The starting design was a 63-residue minibinder that laid an N-terminal loop and two helices against the β-strands of its target, an Activator of Hsp90 ATPase homologue 1/2-like C-terminal domain-containing protein. All structures and effects on binding described here were computed by a structure prediction model, and none was measured in the laboratory.

Target sequence: MRIVLSVNIKAPIMKVWEAFVRPAERSKWWPEVLQIELRKGGLFFHSFYDDEGVEHYSYGHVMEIEEPFHLSFVISDEHGSGWINLTLSLEAQGNLTNLEVSCTSTEVGYSEGLIEKYREVWESLLAALKEYVEGGESRGNNIEH

Starting binder sequence: MKRHVKLPRSFLKPIFKQTLAIVRLFSDPDATDDEIEAEARKQFVDFISEVTGDPDLERRFFN

Here is the predicted structure of the unmutated complex.
């Protein structure tokens, strides 16, 4: 499995970072269960419903943190016996932030249908994060990417 | 509070095994197996109890 997603967010890098990593912020824009202990070795848990109403679980641990640029995890799910490498990378460009999510596994047992469900949930998460952070910037109606 | 997730024992076992491996990875090389297991158990119980909303998780999973 290899999923790489990228979005440009019209907000400062620290605002994007805090919106993702702080539970109080994350609960305002992400309706699914996503809990992260933000420390090396800290636990990660994500539960989401796919478009067919099926619940999926991911659990793991934080491997690397370089605030506000980089956050990585090793993750397992209920489907495979291997692990998934999940990485969030942020790059500041003035008032724009590029956020890249990489979700990769060397395990060959993931169906194309399951890979598509993982892609869709991360796409939805990034879209919700972008909308939340950009909507919190009250600067009239002049908002661009 | 957000919804709580119902997790079967068959899913909890792999979570604890991974937690144990990660705690060992980041522990002092001289840490004993008992110290590593105690720390992993504490981290697992604290986190998963919150995720599941089950205040009795430790007794139910480890006994």

In the binder's loop, R3 formed salt bridges with target E32 and E55, while V5 and L7 lay against target F45 and Y57. Along the first helix, binder F11 met target Y57 and E78, binder I15, Q18, T19 and I22 covered target Y59 and H61, and binder F26 reached target K40, G41 and M63. The second helix placed F47 and V51 over the region around target Q35 and F45. Each round made one swap in the best design so far, called the template, and was judged against it.

In round 1, V51M in the second helix was predicted to impair binding. Valine had rested on target Q35 and F45, whereas methionine kept only F45. Elsewhere, the salt bridge from binder R3 to target E32 and the hydrogen bond from binder Q18 to target S76 were among the losses. A long, flexible side chain probably fitted this spot less well than a compact, branched one, and valine was retained.

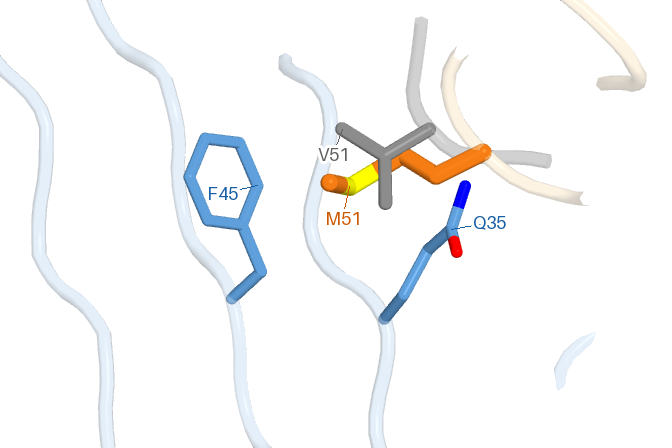
Binder V51M is shown with the old side chain in gray, the new one in orange, and target Q35 and F45 in blue. Here and below, any dashes link polar atoms that lie close in one sampled model; the text goes by what most predictions agree on, which may be fewer bonds.

Round 2 tried V51W, and computed binding went down sharply. The binder could no longer be placed reliably, so no new contacts could be assigned. The indole ring may have been too bulky for the space valine filled beside target Q35 and F45. The swap was dropped.

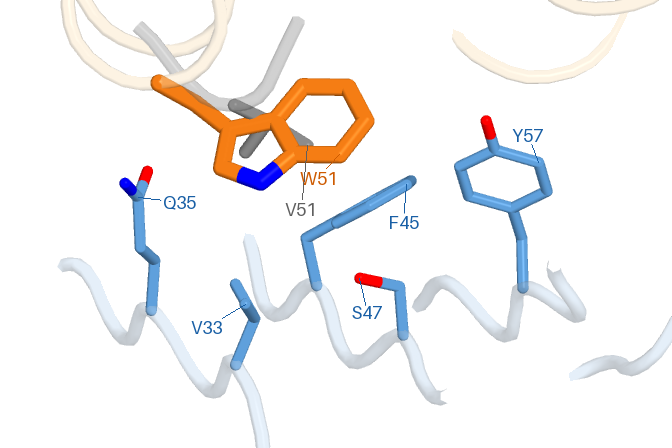
Binder V51W is shown with target V33, Q35, F45, S47 and Y57.

With I22H in round 3, predicted affinity decreased greatly. Isoleucine had extended from the first helix onto target H61, but the variant gave no dependable model of the complex. One possible reading is that this surface preferred a nonpolar partner to a polar imidazole ring. The template kept isoleucine.

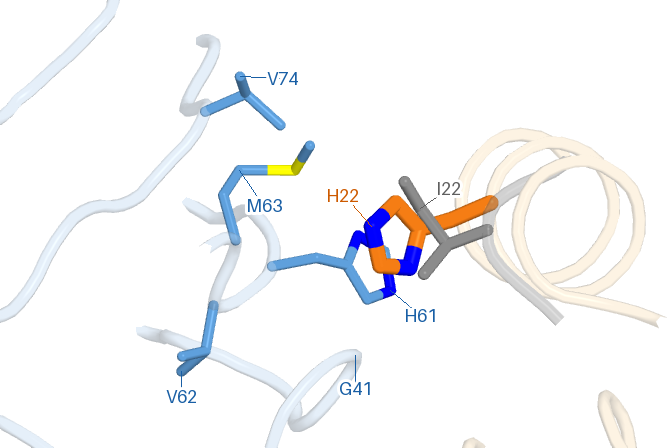
Binder I22H appears beside target H61, V62, M63 and V74.

Round 4 introduced F26L, which left computed binding about the same. In the first helix, leucine still met target K40 but gave up the ring's contacts with target G41 and M63. Binder R3 gained a hydrogen bond to target S47, while binder Q18 lost one to target S76. The full reach of the ring appeared dispensable, but without a gain the template stayed as it was.

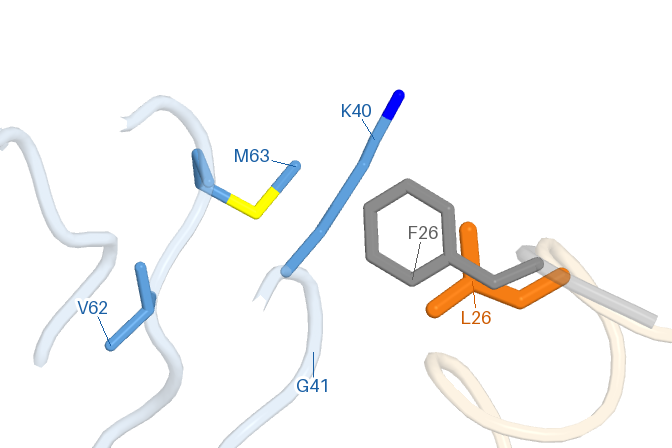
Target K40, G41, V62 and M63 are drawn around binder F26L.

F47W, in round 5, was computed to be unfavorable. From the second helix, phenylalanine had spanned target Q35, E37, L43, F44 and F45. Tryptophan kept target L43 and F45, reached Y59 and hydrogen-bonded to Q35, but lost the packing against Q35, E37 and F44. A further hydrogen bond, from binder T19 to target Y59, did not rescue it. The fit of the ring seemed to matter more than added polar contacts, and the swap was discarded.

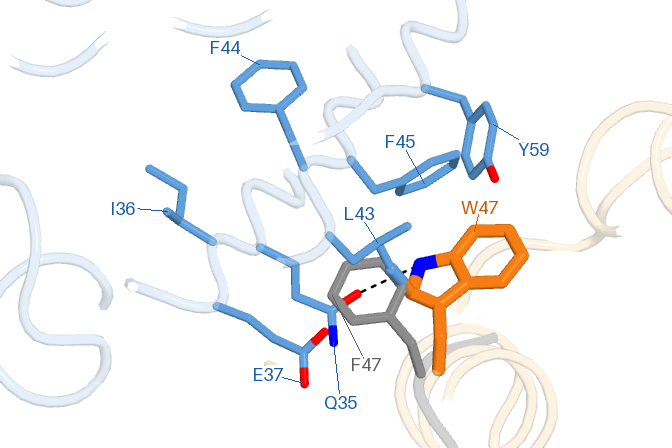
Binder F47W is shown among target Q35, E37, L43, F44, F45 and Y59.

Round 6 made the swap F47Y, and predicted affinity decreased. Like tryptophan, tyrosine lay against target L43, F45 and Y59 and no longer packed with Q35, E37 or F44. Since tyrosine adds only a hydroxyl, the site apparently had little tolerance for extra size or polarity. Phenylalanine remained.

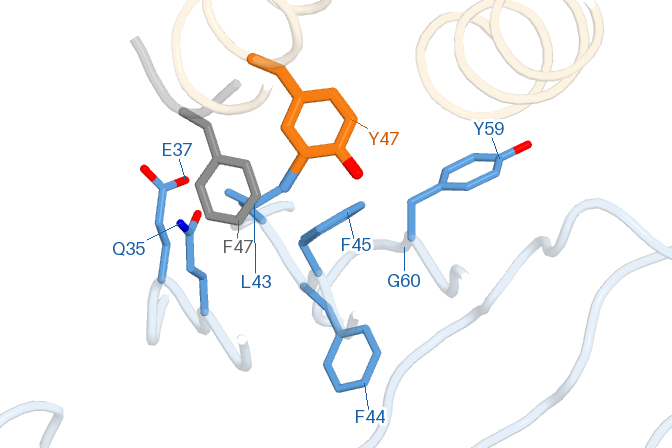
Binder F47Y is shown among target Q35, E37, L43, F44, F45 and Y59.

In round 7, F11L in the first helix was predicted to improve binding. Phenylalanine had touched target Y57 and E78, and leucine kept only Y57. Binder P8 gained a contact with that tyrosine as binder L7 lost one, and binder R3 lost its salt bridge to target E32. The smaller side chain may have let the loop settle differently, although the contacts did not clearly explain the gain. F11L entered the template.

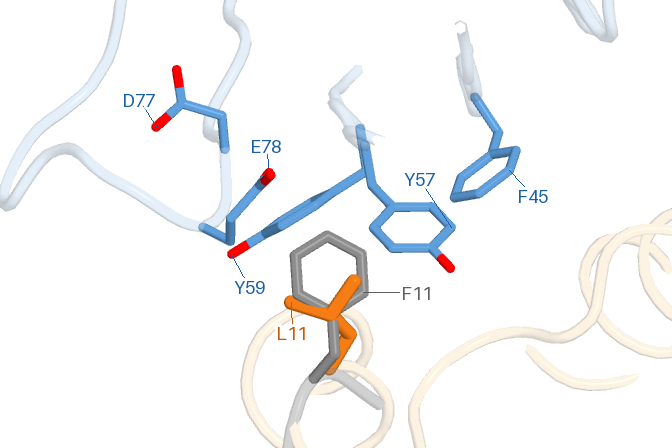
Binder F11L appears with target F45, Y57, Y59, D77 and E78.

Computed binding went up with A31V in round 8. This binder loop position made no lasting contact with the target as either alanine or valine. Elsewhere, binder V5 gained packing against target S47, and binder L11 against target E78. Any benefit was presumably indirect, perhaps through the way the loop held the helices. The swap was carried forward alongside F11L.

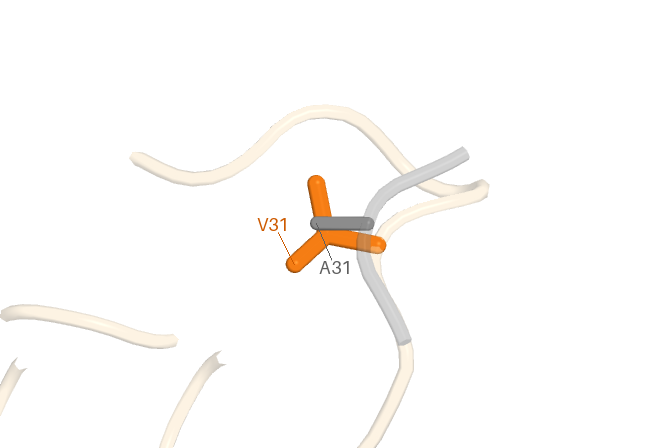
Binder A31V is shown with no target residue near enough to draw.

Round 9 tested K6F in the N-terminal loop, and it was computed to be unfavorable. Both residues only grazed target Y57, so the ring found no substantial packing, and binder V5 lost its contact with target S47. The position may have been better suited to a flexible, charged side chain, though the contacts offered little evidence. Lysine was kept.

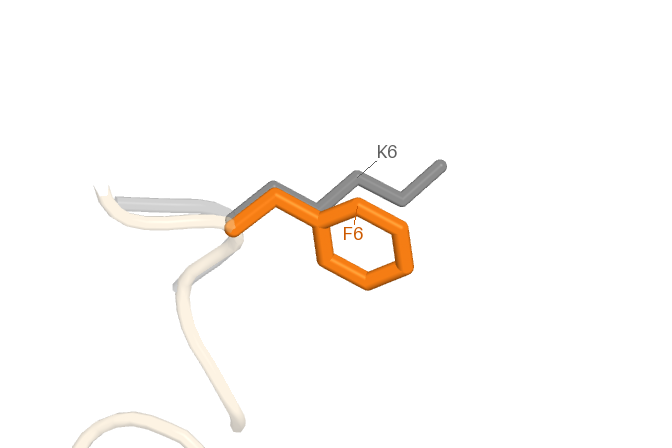
Binder K6F is shown without target residues, none being close enough to draw.

Q18Y, in round 10, was predicted to impair binding severely. Glutamine in the first helix had packed against target Y59, H61 and W83 while hydrogen-bonding to H61 and S76. Tyrosine spread further, adding packing with target G60, V74 and S76 and a hydrogen bond to the V74 backbone, but it lost glutamine's hydrogen bonds. Broader contact apparently could not replace a well-matched amide, which can both donate and accept hydrogen bonds. The swap was rejected.

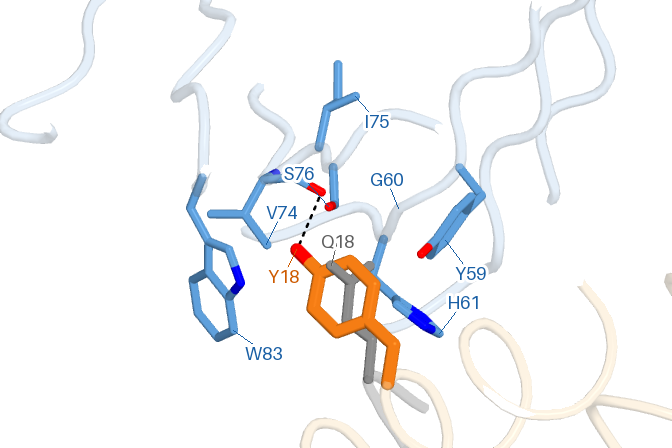
Target Y59, G60, H61, V74, S76 and W83 are drawn around binder Q18Y.

Round 11 brought P14M, and predicted affinity increased. Proline had only brushed target Y59, whereas methionine packed against both Y59 and E78, although binder P8 lost its contact with target Y57. The longer side chain probably covered surface that proline could not reach. Removing proline may also have steadied the first helix, an effect this swap could not separate from packing. The template now carried F11L+P14M+A31V.

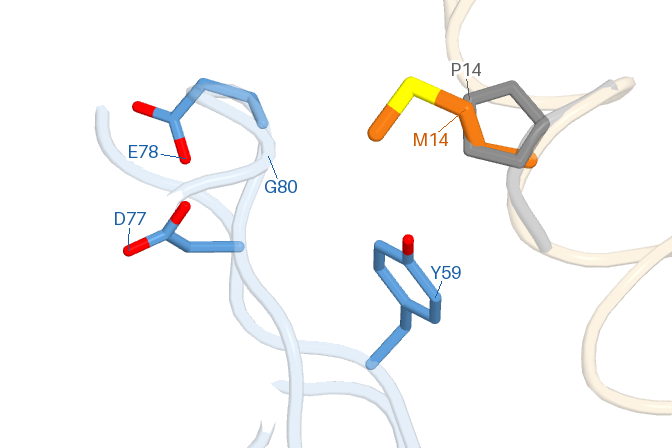
Binder P14M appears with target Y59, D77, E78 and G80.

In round 12, V51I was computed to be roughly neutral. Isoleucine preserved valine's contacts with target Q35 and F45, while binder Q43 lost a hydrogen bond to target R39. Taken with the methionine and tryptophan results, this suggested that the site accepted compact, β-branched side chains and gained nothing from an extra carbon. Valine stayed in the template.

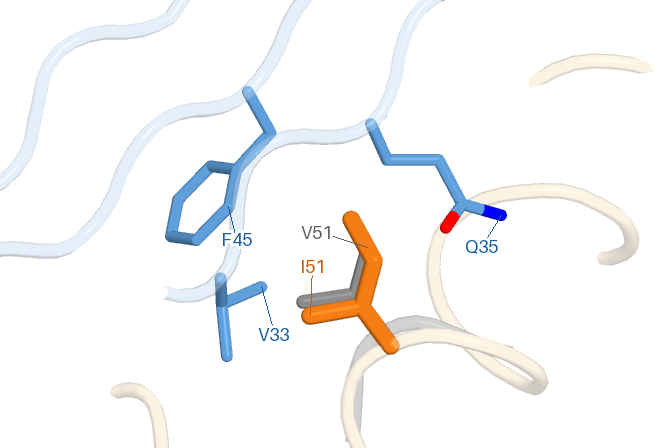
Binder V51I is shown beside target V33, Q35 and F45.

Predicted affinity hardly moved with R3K in round 13. Arginine had paired with target E32 and E55, rested on V33 and hydrogen-bonded to the backbone of S47. Lysine kept only the E32 salt bridge and the V33 contact. A positive charge near this acidic patch may have been sufficient, although no uncharged residue was tried. The swap was not adopted.

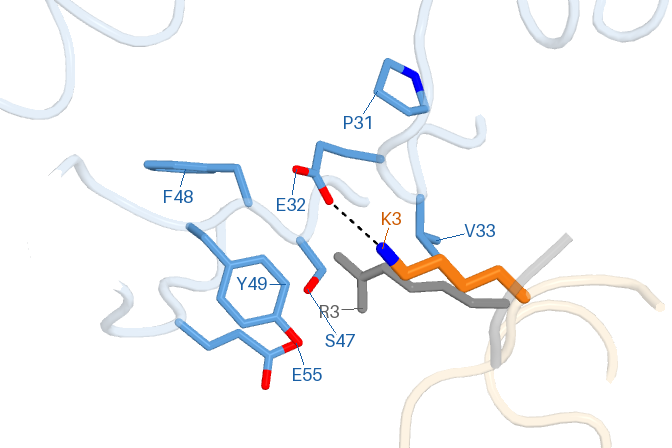
Binder R3K is shown with target E32, V33, S47, Y49 and E55.

Round 14 tried L12K, with no appreciable change in computed binding. Neither residue at this first-helix position engaged the target consistently, which probably explained why a charge could replace a hydrophobic side chain so easily. The template retained leucine.

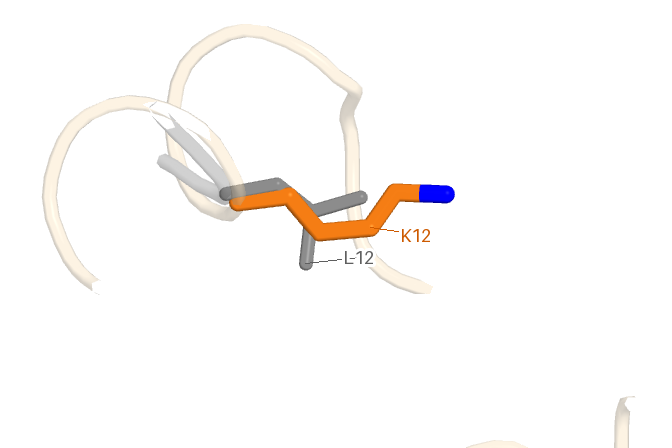
Binder L12K is shown with no target residue within drawing range.

Round 15 repeated Q18Y on the template that now included M14, and predicted affinity decreased steeply. This time the variant yielded no trustworthy binding geometry. A large loss on both templates supported the inference that glutamine's fit and its hydrogen bonds to target H61 and S76 mattered, and glutamine was again kept.

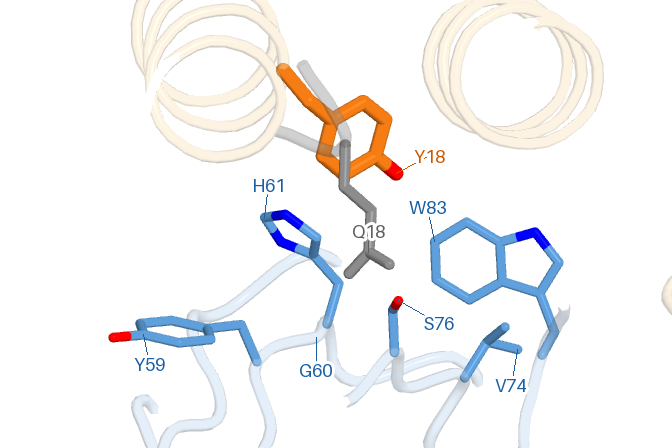
Binder Q18Y appears among target Y59, G60, H61, V74, S76 and W83.

K6R, in round 16, was predicted neither to improve nor to impair binding. Arginine, like lysine, made only glancing contact with target Y57. Binder Q43 exchanged its hydrogen bond to target R39 for others to target E37 and the G41 backbone, and also met target L43. Set against K6F, the result was consistent with a preference for a flexible, charged residue at binder position 6. The template was unchanged.

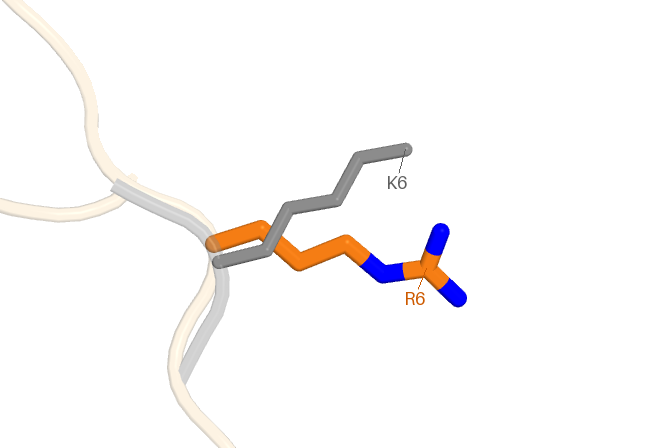
Binder K6R is shown with no target residue close enough to include.

In round 17, Q43W in the second helix left predicted affinity essentially level. Glutamine's hydrogen bond to target R39 gave way to tryptophan packing against target R39 and G41, and binder A21 gained a contact with target W83. The new packing may have roughly offset the lost polar interaction. The swap was not carried forward.

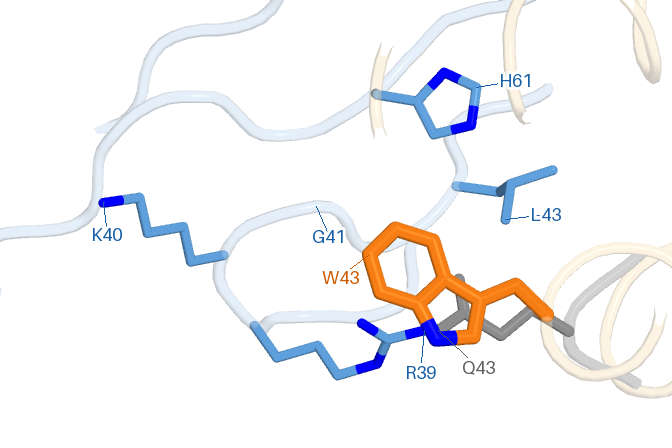
Binder Q43W is shown with target R39, K40, G41, L43 and H61.

The best design overall was F11L+P14M+A31V. Its predicted binding was greatly improved over that of the starting design, and its interface was modelled with confidence.

Final binder sequence: MKRHVKLPRSLLKMIFKQTLAIVRLFSDPDVTDDEIEAEARKQFVDFISEVTGDPDLERRFFN

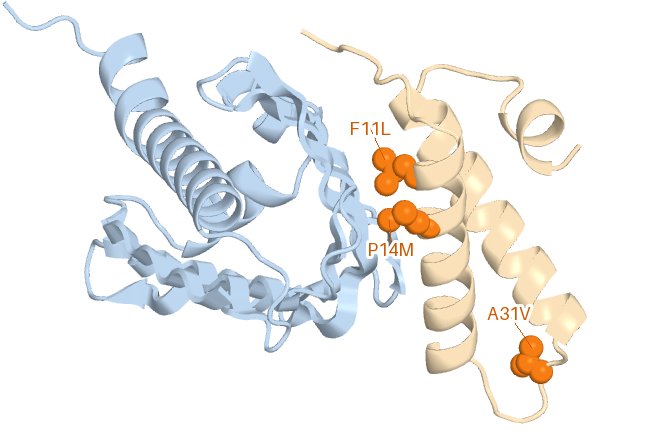
The whole final complex is shown with the target in pale blue, the binder in pale orange, and the side chains of F11L+P14M+A31V as orange spheres.

Taken together, the predictions favored a binder that covered target F45, Y57 and Y59 with closely fitting nonpolar side chains and met target H61 and S76 with a polar one. The binder positions most sensitive to the swaps tried called for glutamine at 18, isoleucine at 22 against target H61 and W83, phenylalanine at 47 across target Q35, E37 and L43 to F45, and valine or isoleucine at 51. Computed gains came from leucine at 11 and methionine at 14, which ended up sharing the surface around target Y59 and E78, and from valine at 31, away from the interface. Binder V5, L7, I15 and T19 also contacted the target but were never varied.

The predictions allowed either arginine or lysine at binder positions 3 and 6, and tolerated lysine at 12, leucine at 26 and tryptophan at 43. They disfavored phenylalanine at 6, tyrosine at 18, histidine at 22, tyrosine or tryptophan at 47, and methionine or tryptophan at 51. Where a side chain already fitted the target, they favored preserving its shape and hydrogen bonds over adding bulk.